# Nanobody design against the ABM domain of a whiE locus protein

The site on this target, the ABM domain of the 42.8 kDa whiE locus protein of Streptomyces coelicolor, posed a mixed chemical problem. A helical stretch interleaved acidic and aliphatic side chains, while the adjoining strand presented backbone groups and charges of both signs. A binder had to cover the nonpolar patches without stranding the polar groups among them.

Target sequence: VRVVLMLDVHDGMQQEFLDAYERIRDRVAAVPGHVSDQLCQSLENPTQWLLTSEWESAAPFLAWVNSDEHLDTVEPLATCVRDTHSLRYSVL

Starting nanobody (VHH): DVQLVESGGGLVQAGGSLRLSCAASGFLGRVLALYWGRQAPGKGREWVSGISVRSGSTAYAKSVKGRFTISRDNAKNTLYLQMNNLKPEDTALYYCARWDVGGIYRTYWGQGTQVTVSS

Modelled complex:
Amino acid sequence: VRVVLMLDVHDGMQQEFLDAYERIRDRVAAVPGHVSDQLCQSLENPTQWLLTSEWESAAPFLAWVNSDEHLDTVEPLATCVRDTHSLRYSVL
Amino acid sequence: DVQLVESGGGLVQAGGSLRLSCAASGFLGRVLALYWGRQAPGKGREWVSGISVRSGSTAYAKSVKGRFTISRDNAKNTLYLQMNNLKPEDTALYYCARWDVGGIYRTYWGQGTQVTVSS
């Protein structure tokens, strides 16, 4: 499963967002079924970011996003992100 | 199922104050943040302020920083926006929203309450 998360990060909050992402990435790397992630910033609009991740299947991803550990892990995003949009794809 | 109901809007003179309320009902277990946003006539939606559900940390749009204060009463499950030194450009439909991060990351919006600032 490939998960695509589009994020709108507050102007002037880029460093706080990057610091949060580093902590999130370190914790998520240990989650069962997690394969990889990549953070990208839009070349056209610096407030627009893309976080793409790969999971072995939908089940470990859904277990993660519905866990209390996930809430604790992503909490630093609460004040630096204005909006998000999430898409999920099967990997063939 | 979480519902958001705004109140406290109205007509106020420039320089005046209003306090908006947003009653959140239902389970907030997967809600990361609560927001205030606004939409003026003929303009796009503008994010105004946010608060983390877990930590209580706050953030403000530059246009309102120092004039508006977001707060939350956890016992009443109510979000507030104290708006001071109001200006005619603050005239808008004000709505609260919640950012859910379980399953599918999604923002849910309230219906809104009208704030009109006369000069």
């Amino acid at each position: 499963v490939r998960v695509v998360l589009m994020l709108d990060v507050h102007d002037g909050m880029q460093q706080e967002f990057l610091d949060a992402y580093e902590r999130i990435r370190d914790r998520v790397a240990a989650v069962p079924g997690h394969v990889s992630d990549q953070l990208c910033q839009s070349l056209e609009n610096p407030t627009q970011w893309l976080l793409t991740s790969e999971w072995e299947s939908a089940a470990p991803f859904l277990a993660w996003v519905n866990s209390d550990e996930h809430l604790d892990t992503v909490e630093p995003l609460a004040t630096c992100v204005r909006d998000t949009h999430s898409l999920r794809y099967s990997v063939l | 199922d979480v519902q958001l109901v705004e109140s406290g809007g109205g007509l106020v003179q420039a320089g005046g104050s209003l306090r908006l309320s947003c009653a959140a009902s239902g389970f907030l277990g997967r809600v990361l943040a609560l927001y205030w946003g606004r939409q003026a006539p003929g303009k796009g939606r503008e994010w105004v302020s946010g608060i983390s559900v877990r930590s209580g940390s706050t953030a403000y749009a530059k246009s309102v920083k120092g004039r508006f204060t977001i707060s939350r009463d956890n016992a009443k499950n109510t979000l507030y926006l104290q708006m001071n030194n109001l200006k005619p450009e603050d005239t808008a439909l004000y709505y609260c929203a919640r950012w859910d991060v379980g399953g599918i990351y999604r923002t849910y919006w309230g219906q809104g309450t009208q704030v009109t600032v006369s000069s």

All structures were modeled, and all binding effects were estimated from them without experimental testing. A script chose the mutations, and each candidate was made from and compared with the working design, the best one so far. Numbering is sequential along each chain and follows no antibody scheme.

1. S57T with Y105R was computed to be strongly unfavorable. In CDR3, Y105 had rested against target L5 and H70 and hydrogen-bonded to H70, whereas arginine found no steady partner. Position 57 in CDR2 only grazed target T79 as either serine or threonine. Loss of the aromatic ring was the likelier cause, although the mutations were not separated.

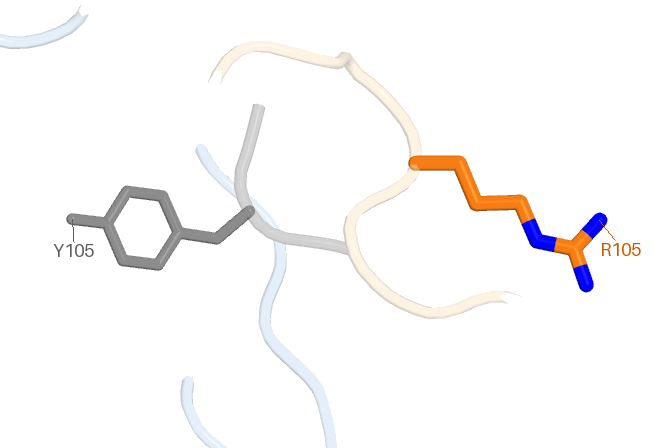
Y105R, with the old binder laid onto the new pose (old side chain gray, new orange; target residues, blue in close-ups, are too distant to draw here). Only one of the repeated predictions is pictured each time, with dashes for its possible hydrogen bonds; some don't hold up in repeat predictions, and the text doesn't count them.

2. A59L ranked lower than the starting design. This CDR2 alanine had sat against target T79, and leucine reached target H10 and M13 instead. The new contacts apparently did not make up for the close fit of a methyl group against the T79 loop.

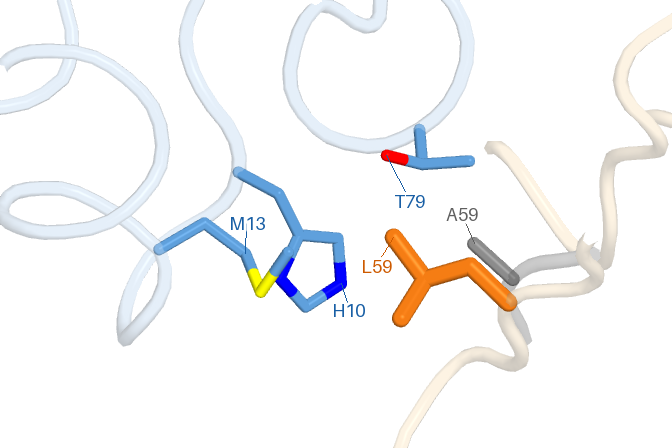
A59L with target H10, M13 and T79.

3. L32V gave weaker predicted binding. The CDR1 leucine had spanned target V74, E75 and A78, while valine kept only A78. Binder R54 also lost its packing against target L71, and binder W99 against target V81. Valine was probably too short to cover this helical surface.

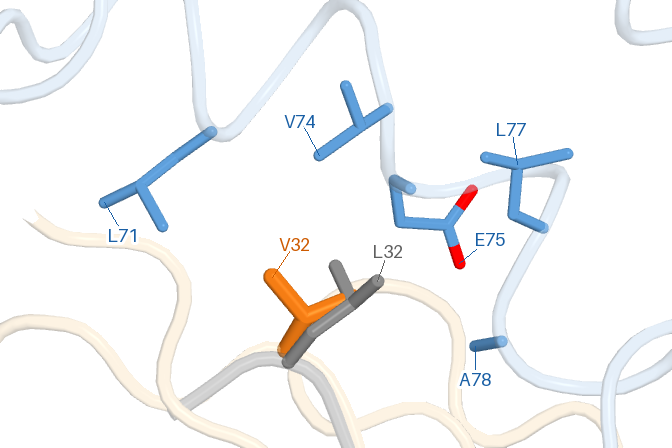
L32V with target L71, V74, E75, L77 and A78.

4. R30S with S57R was predicted to be beneficial, and both mutations entered the working design. In CDR1, serine gave up hydrogen bonds to target H70 and the V65 and S67 backbone, and only brushed target L71. In CDR2, R57 formed salt bridges with target E16 and E75 and hydrogen bonds to T79 and the E75 and P76 backbone. Binder R54 also gained a salt bridge to target D68. Neither mutation could be credited alone.

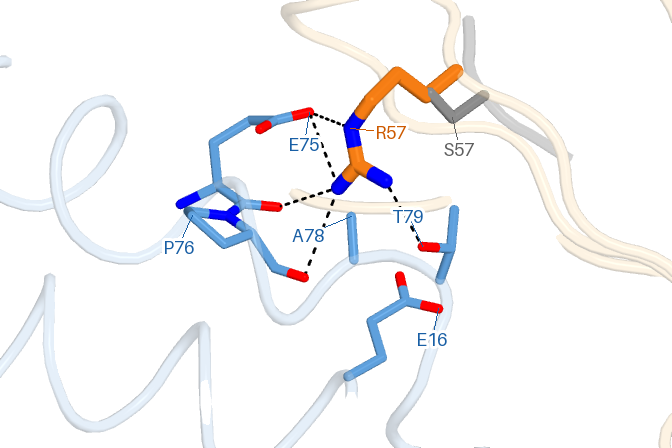
S57R with target E16, E75, P76, A78 and T79.

5. R57H with V101T had a negative predicted effect. Histidine lost the arginine's salt bridges and hydrogen bonds. In CDR3, valine had leaned on target H70, whereas the more polar threonine only skimmed target V65, H70 and L71. The bond from binder T107 to target D83 also disappeared. Either mutation could have been responsible.

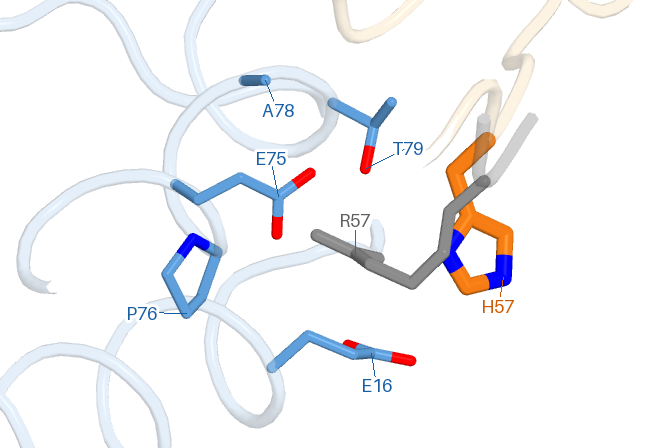
R57H with target E16, E75, P76, A78 and T79.

6. Y35F was predicted to be neutral and was not kept. Removing the hydroxyl cost this CDR1 residue its hydrogen bond to the backbone of target R82, while framework W47 gained one to target H10. The two changes may have offset each other.

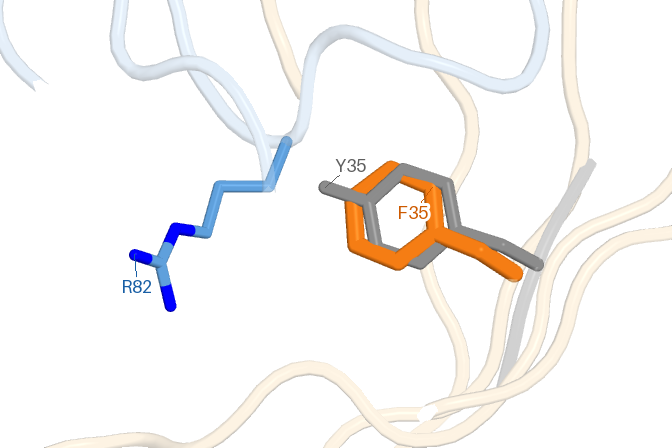
Y35F with target R82.

7. I104E left predicted binding about the same, so isoleucine stayed. At this CDR3 position, glutamate preserved the packing against target R88 and added a salt bridge to it, while binder L32 lost contact with target A78. The ion pair may have only just repaid the cost of drawing two charges out of water.

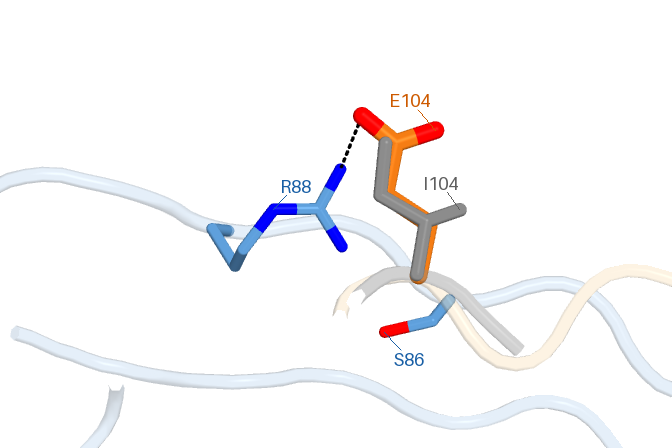
I104E with target S86 and R88.

8. S30G ranked level with the working design and was set aside. Both residues made only glancing contact with target L71, suggesting that the serine side chain contributed little. Binder R57 lost its salt bridge to target E16 without an evident penalty.

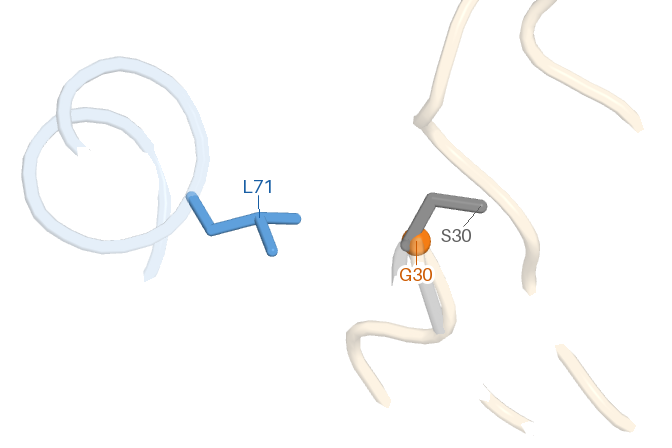
S30G with target L71.

9. Y105K was predicted to be deleterious. Tyrosine had contacted target L5, H70 and T84, with a hydrogen bond to H70, and lysine held no lasting contact. Binder R106 also came near the like charge of target R88. A flexible cation seemed a poor substitute for a ring on this partly nonpolar patch.

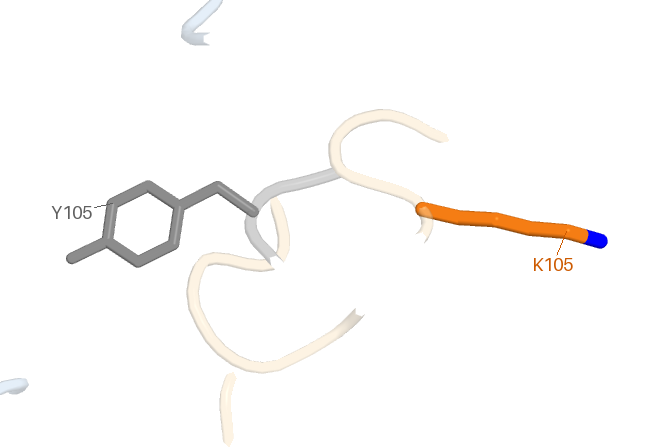
Y105K, with the old binder laid onto the new pose and no target residue near enough to draw.

10. V101N with Y105S ranked lower. Asparagine traded valine's packing against target H70 for marginal contacts. S105 hydrogen-bonded to target T84 and, through its backbone, to S86, but the ring's contacts with target L5 and H70 were gone. Added polar bonds apparently could not replace the lost packing, though each mutation's share was unresolved.

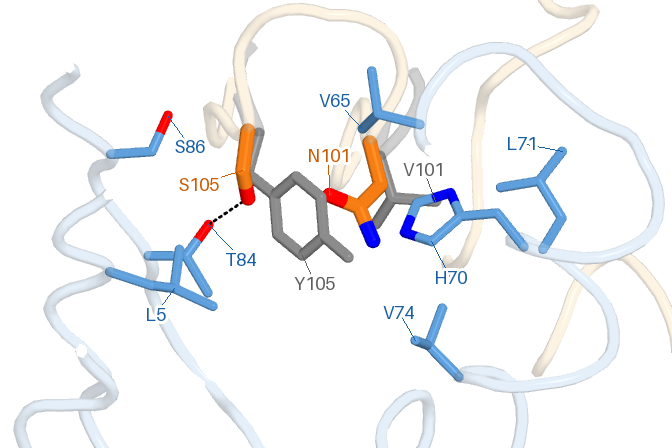
Y105S and V101N with target L5, V65, H70, L71, V74, T84 and S86.

11. S55G with G103D was computed to be unfavorable. Glycine at 55 removed a CDR2 hydrogen bond to target E75. In CDR3, D103 paired with target R88 in place of glycine's backbone bond to target N66, and binder R54 lost its salt bridge to target D68. The lost bonds or altered loop flexibility may have outweighed the new ion pair.

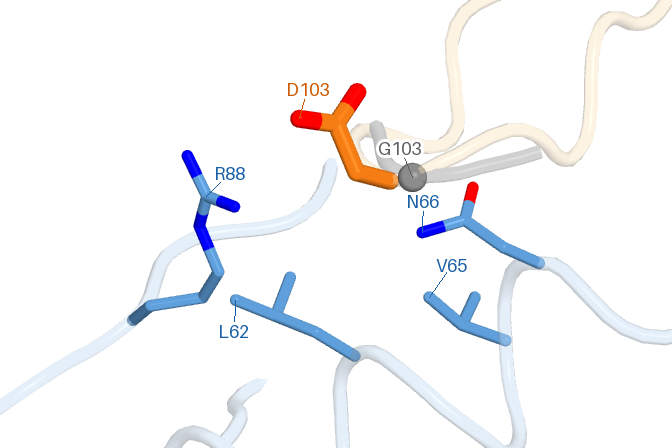
G103D with target L62, V65, N66 and R88.

12. R54N weakened predicted binding. The CDR2 arginine had bridged target D68 and D72 while lying against L71, and asparagine managed only a faint touch on L71. This acidic stretch of helix appeared to suit a long, positively charged side chain.

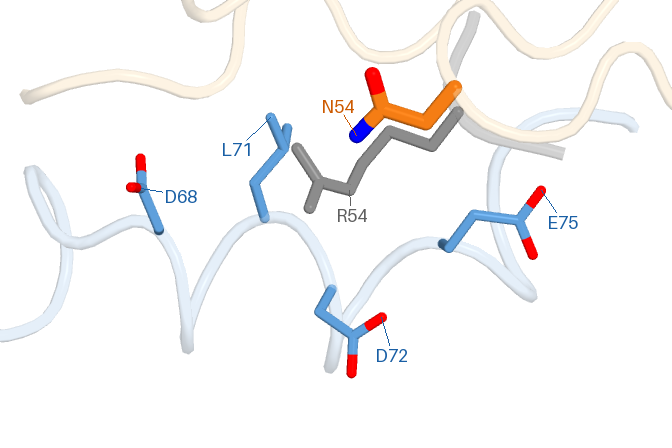
R54N with target D68, L71, D72 and E75.

13. T58Y had a positive predicted effect and joined the working design. Both side chains at this CDR2 position scarcely reached target T79. Elsewhere, binder Y105 exchanged packing against target T84 for a backbone hydrogen bond to it. The contacts did not explain the gain.

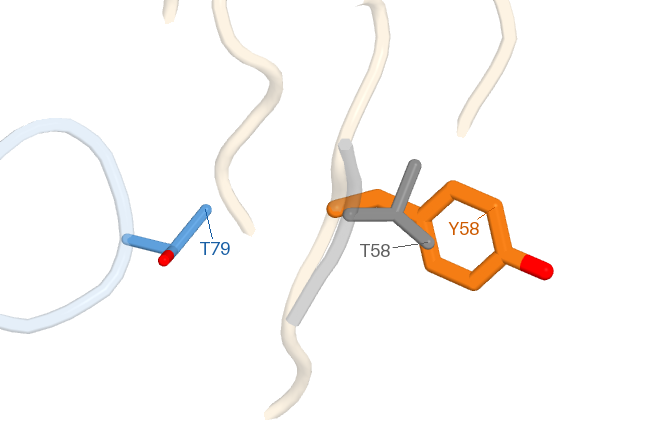
T58Y with target T79.

14. G29I ranked far lower. The CDR1 glycine had lain at the fringe of the interface near target L71, and the mutant could not be placed reliably on the target, so its contacts were unknown. The loop may have needed glycine's small size or backbone freedom.

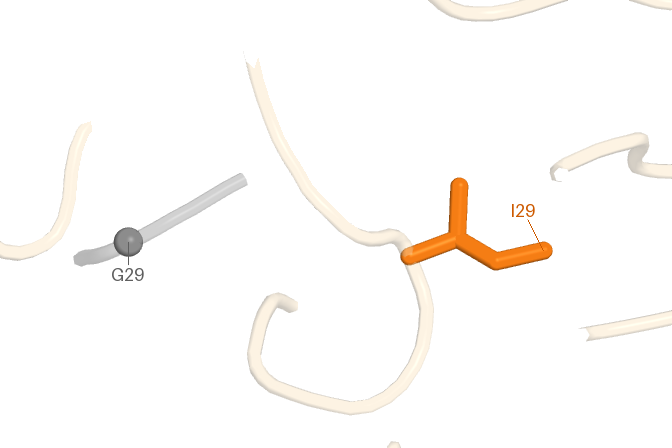
G29I, with the variant laid onto the earlier design's pose and no target residue near enough to draw.

15. S52R was predicted to be strongly deleterious. The CDR2 serine had hydrogen-bonded to target E75. Arginine formed salt bridges with target E16 and E75 and spread over P76, A78 and T79, much of which binder R57 already occupied. R57 lost its bond to the target E75 backbone, and binder L32 lost target A78. Crowding two arginines together plausibly cost more than the added contacts returned.

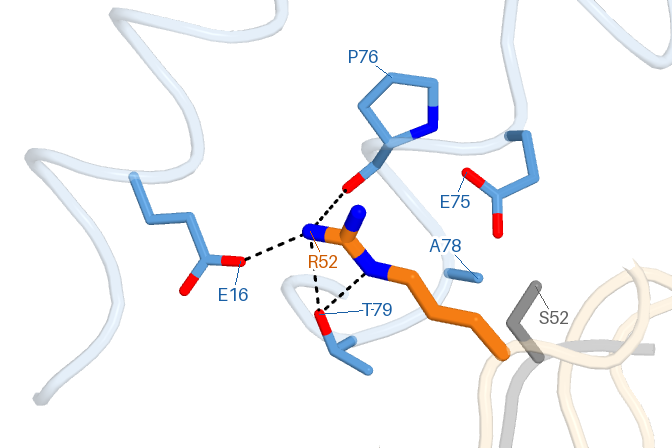
S52R with target E16, E75, P76, A78 and T79.

16. T107R made predicted binding much weaker. The CDR3 threonine had hydrogen-bonded to target D83, while arginine formed a salt bridge there and bonded to the target R82 backbone. However, hydrogen bonds from binder Y35 to target V81 and from binder Y105 to target T84 were lost. The bulkier residue may have disturbed the fit along the strand.

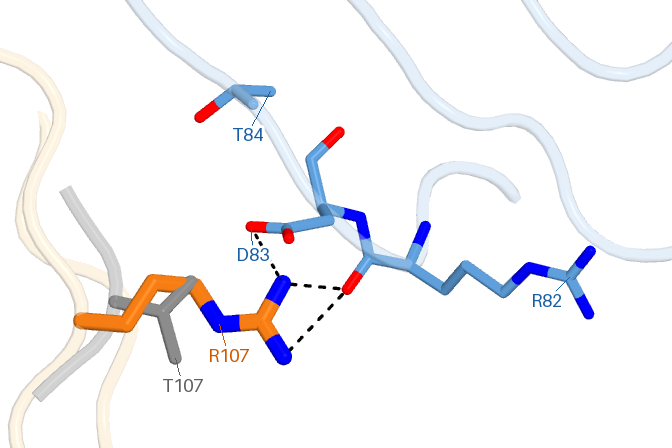
T107R with target R82, D83 and T84.

17. R57N was computed to be neutral and was not adopted. Asparagine only grazed target E75 and T79, giving up all of the arginine's salt bridges and hydrogen bonds, while binder R54 gained packing against target E75. That extensive network seemed to bring little net benefit.

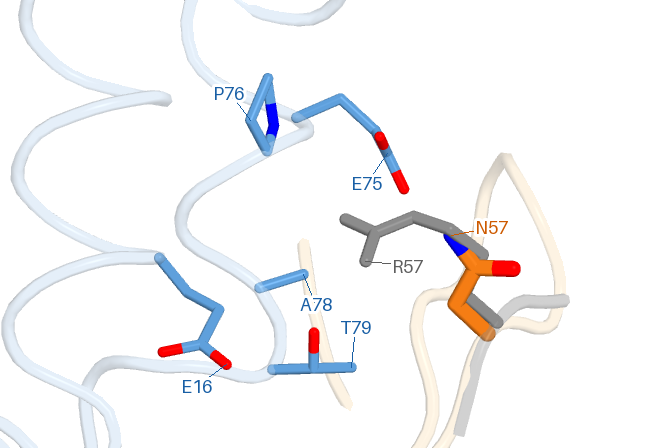
R57N with target E16, E75, P76, A78 and T79.

18. R57A ranked about the same, and arginine remained. Alanine shed the same network and merely brushed target T79, with binder R54 again settling against target E75. This tolerance suggested that R30S may have mattered in candidate 4 and V101T in candidate 5, although neither was tried alone and the working design had since changed.

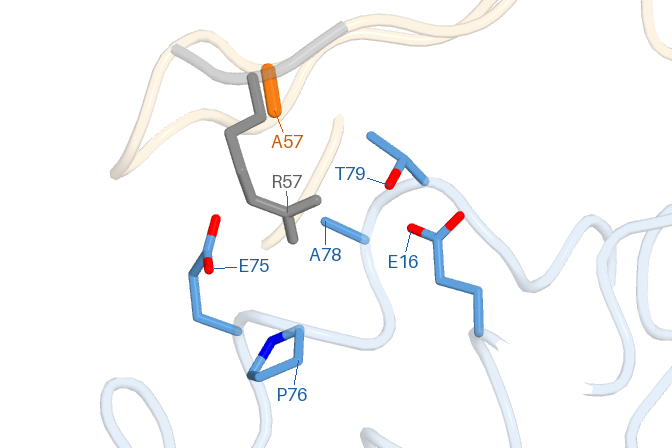
R57A with target E16, E75, P76, A78 and T79.

19. I104D was computed to be favorable and was carried forward. Packing against target R88 gave way to a backbone-to-backbone hydrogen bond with target S86. Binder V101 gained target V74, binder Y35 bonded to the target A78 backbone, and binder L32 shifted from target E75 and A78 to L71. Since glutamate had been neutral despite its salt bridge, the gain probably reflected how the shorter aspartate let CDR3 settle against the strand, more than charge alone.

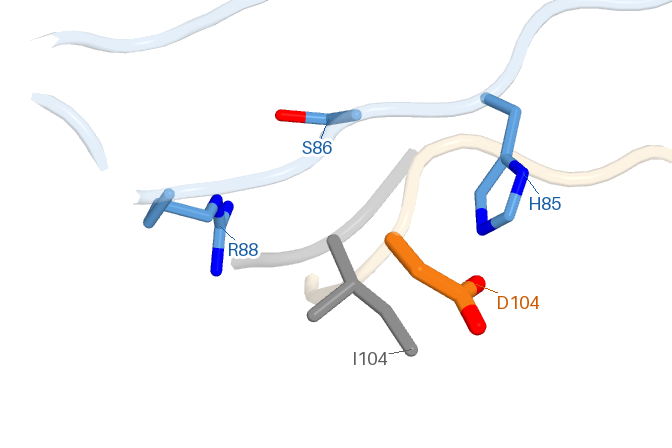
I104D with target H85, S86 and R88.

Candidate 19 was the best design overall, carrying R30S, S57R, T58Y and I104D. It ranked far higher than the start, and its interface was predicted with confidence.

Final sequence: DVQLVESGGGLVQAGGSLRLSCAASGFLGSVLALYWGRQAPGKGREWVSGISVRSGRYAYAKSVKGRFTISRDNAKNTLYLQMNNLKPEDTALYYCARWDVGGDYRTYWGQGTQVTVSS

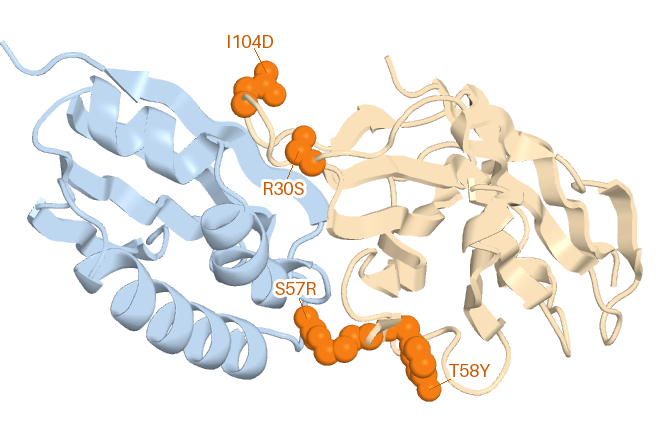
The whole final complex, with the target pale blue, the binder pale orange and the side chains that differ from the start as orange spheres.

On the target's helical face, the predictions favored a long cation at binder position 54 for target D68 and D72, leucine at 32 for the surface around target V74, and a small hydrogen-bond donor at 52 for target E75. Toward the strand, they favored tyrosine at 105 against target L5 and H70, aspartate at 104 with its backbone paired to target S86, and threonine at 107 beside target D83. Binder S55, V101 and G103 were changed only in paired mutations, so their support was less certain, and binder W47 and W99 sat in the interface but were never varied.

Tyrosine was preferred at binder position 58 for unclear reasons, while position 57 tolerated smaller residues, 30 accepted glycine and 35 did without its hydroxyl. The predictions argued against replacing G29 or A59 with bulky aliphatic residues, removing the ring at 105, and placing arginine at 52 or 107. Overall, they favored close packing and backbone fit over additional salt bridges.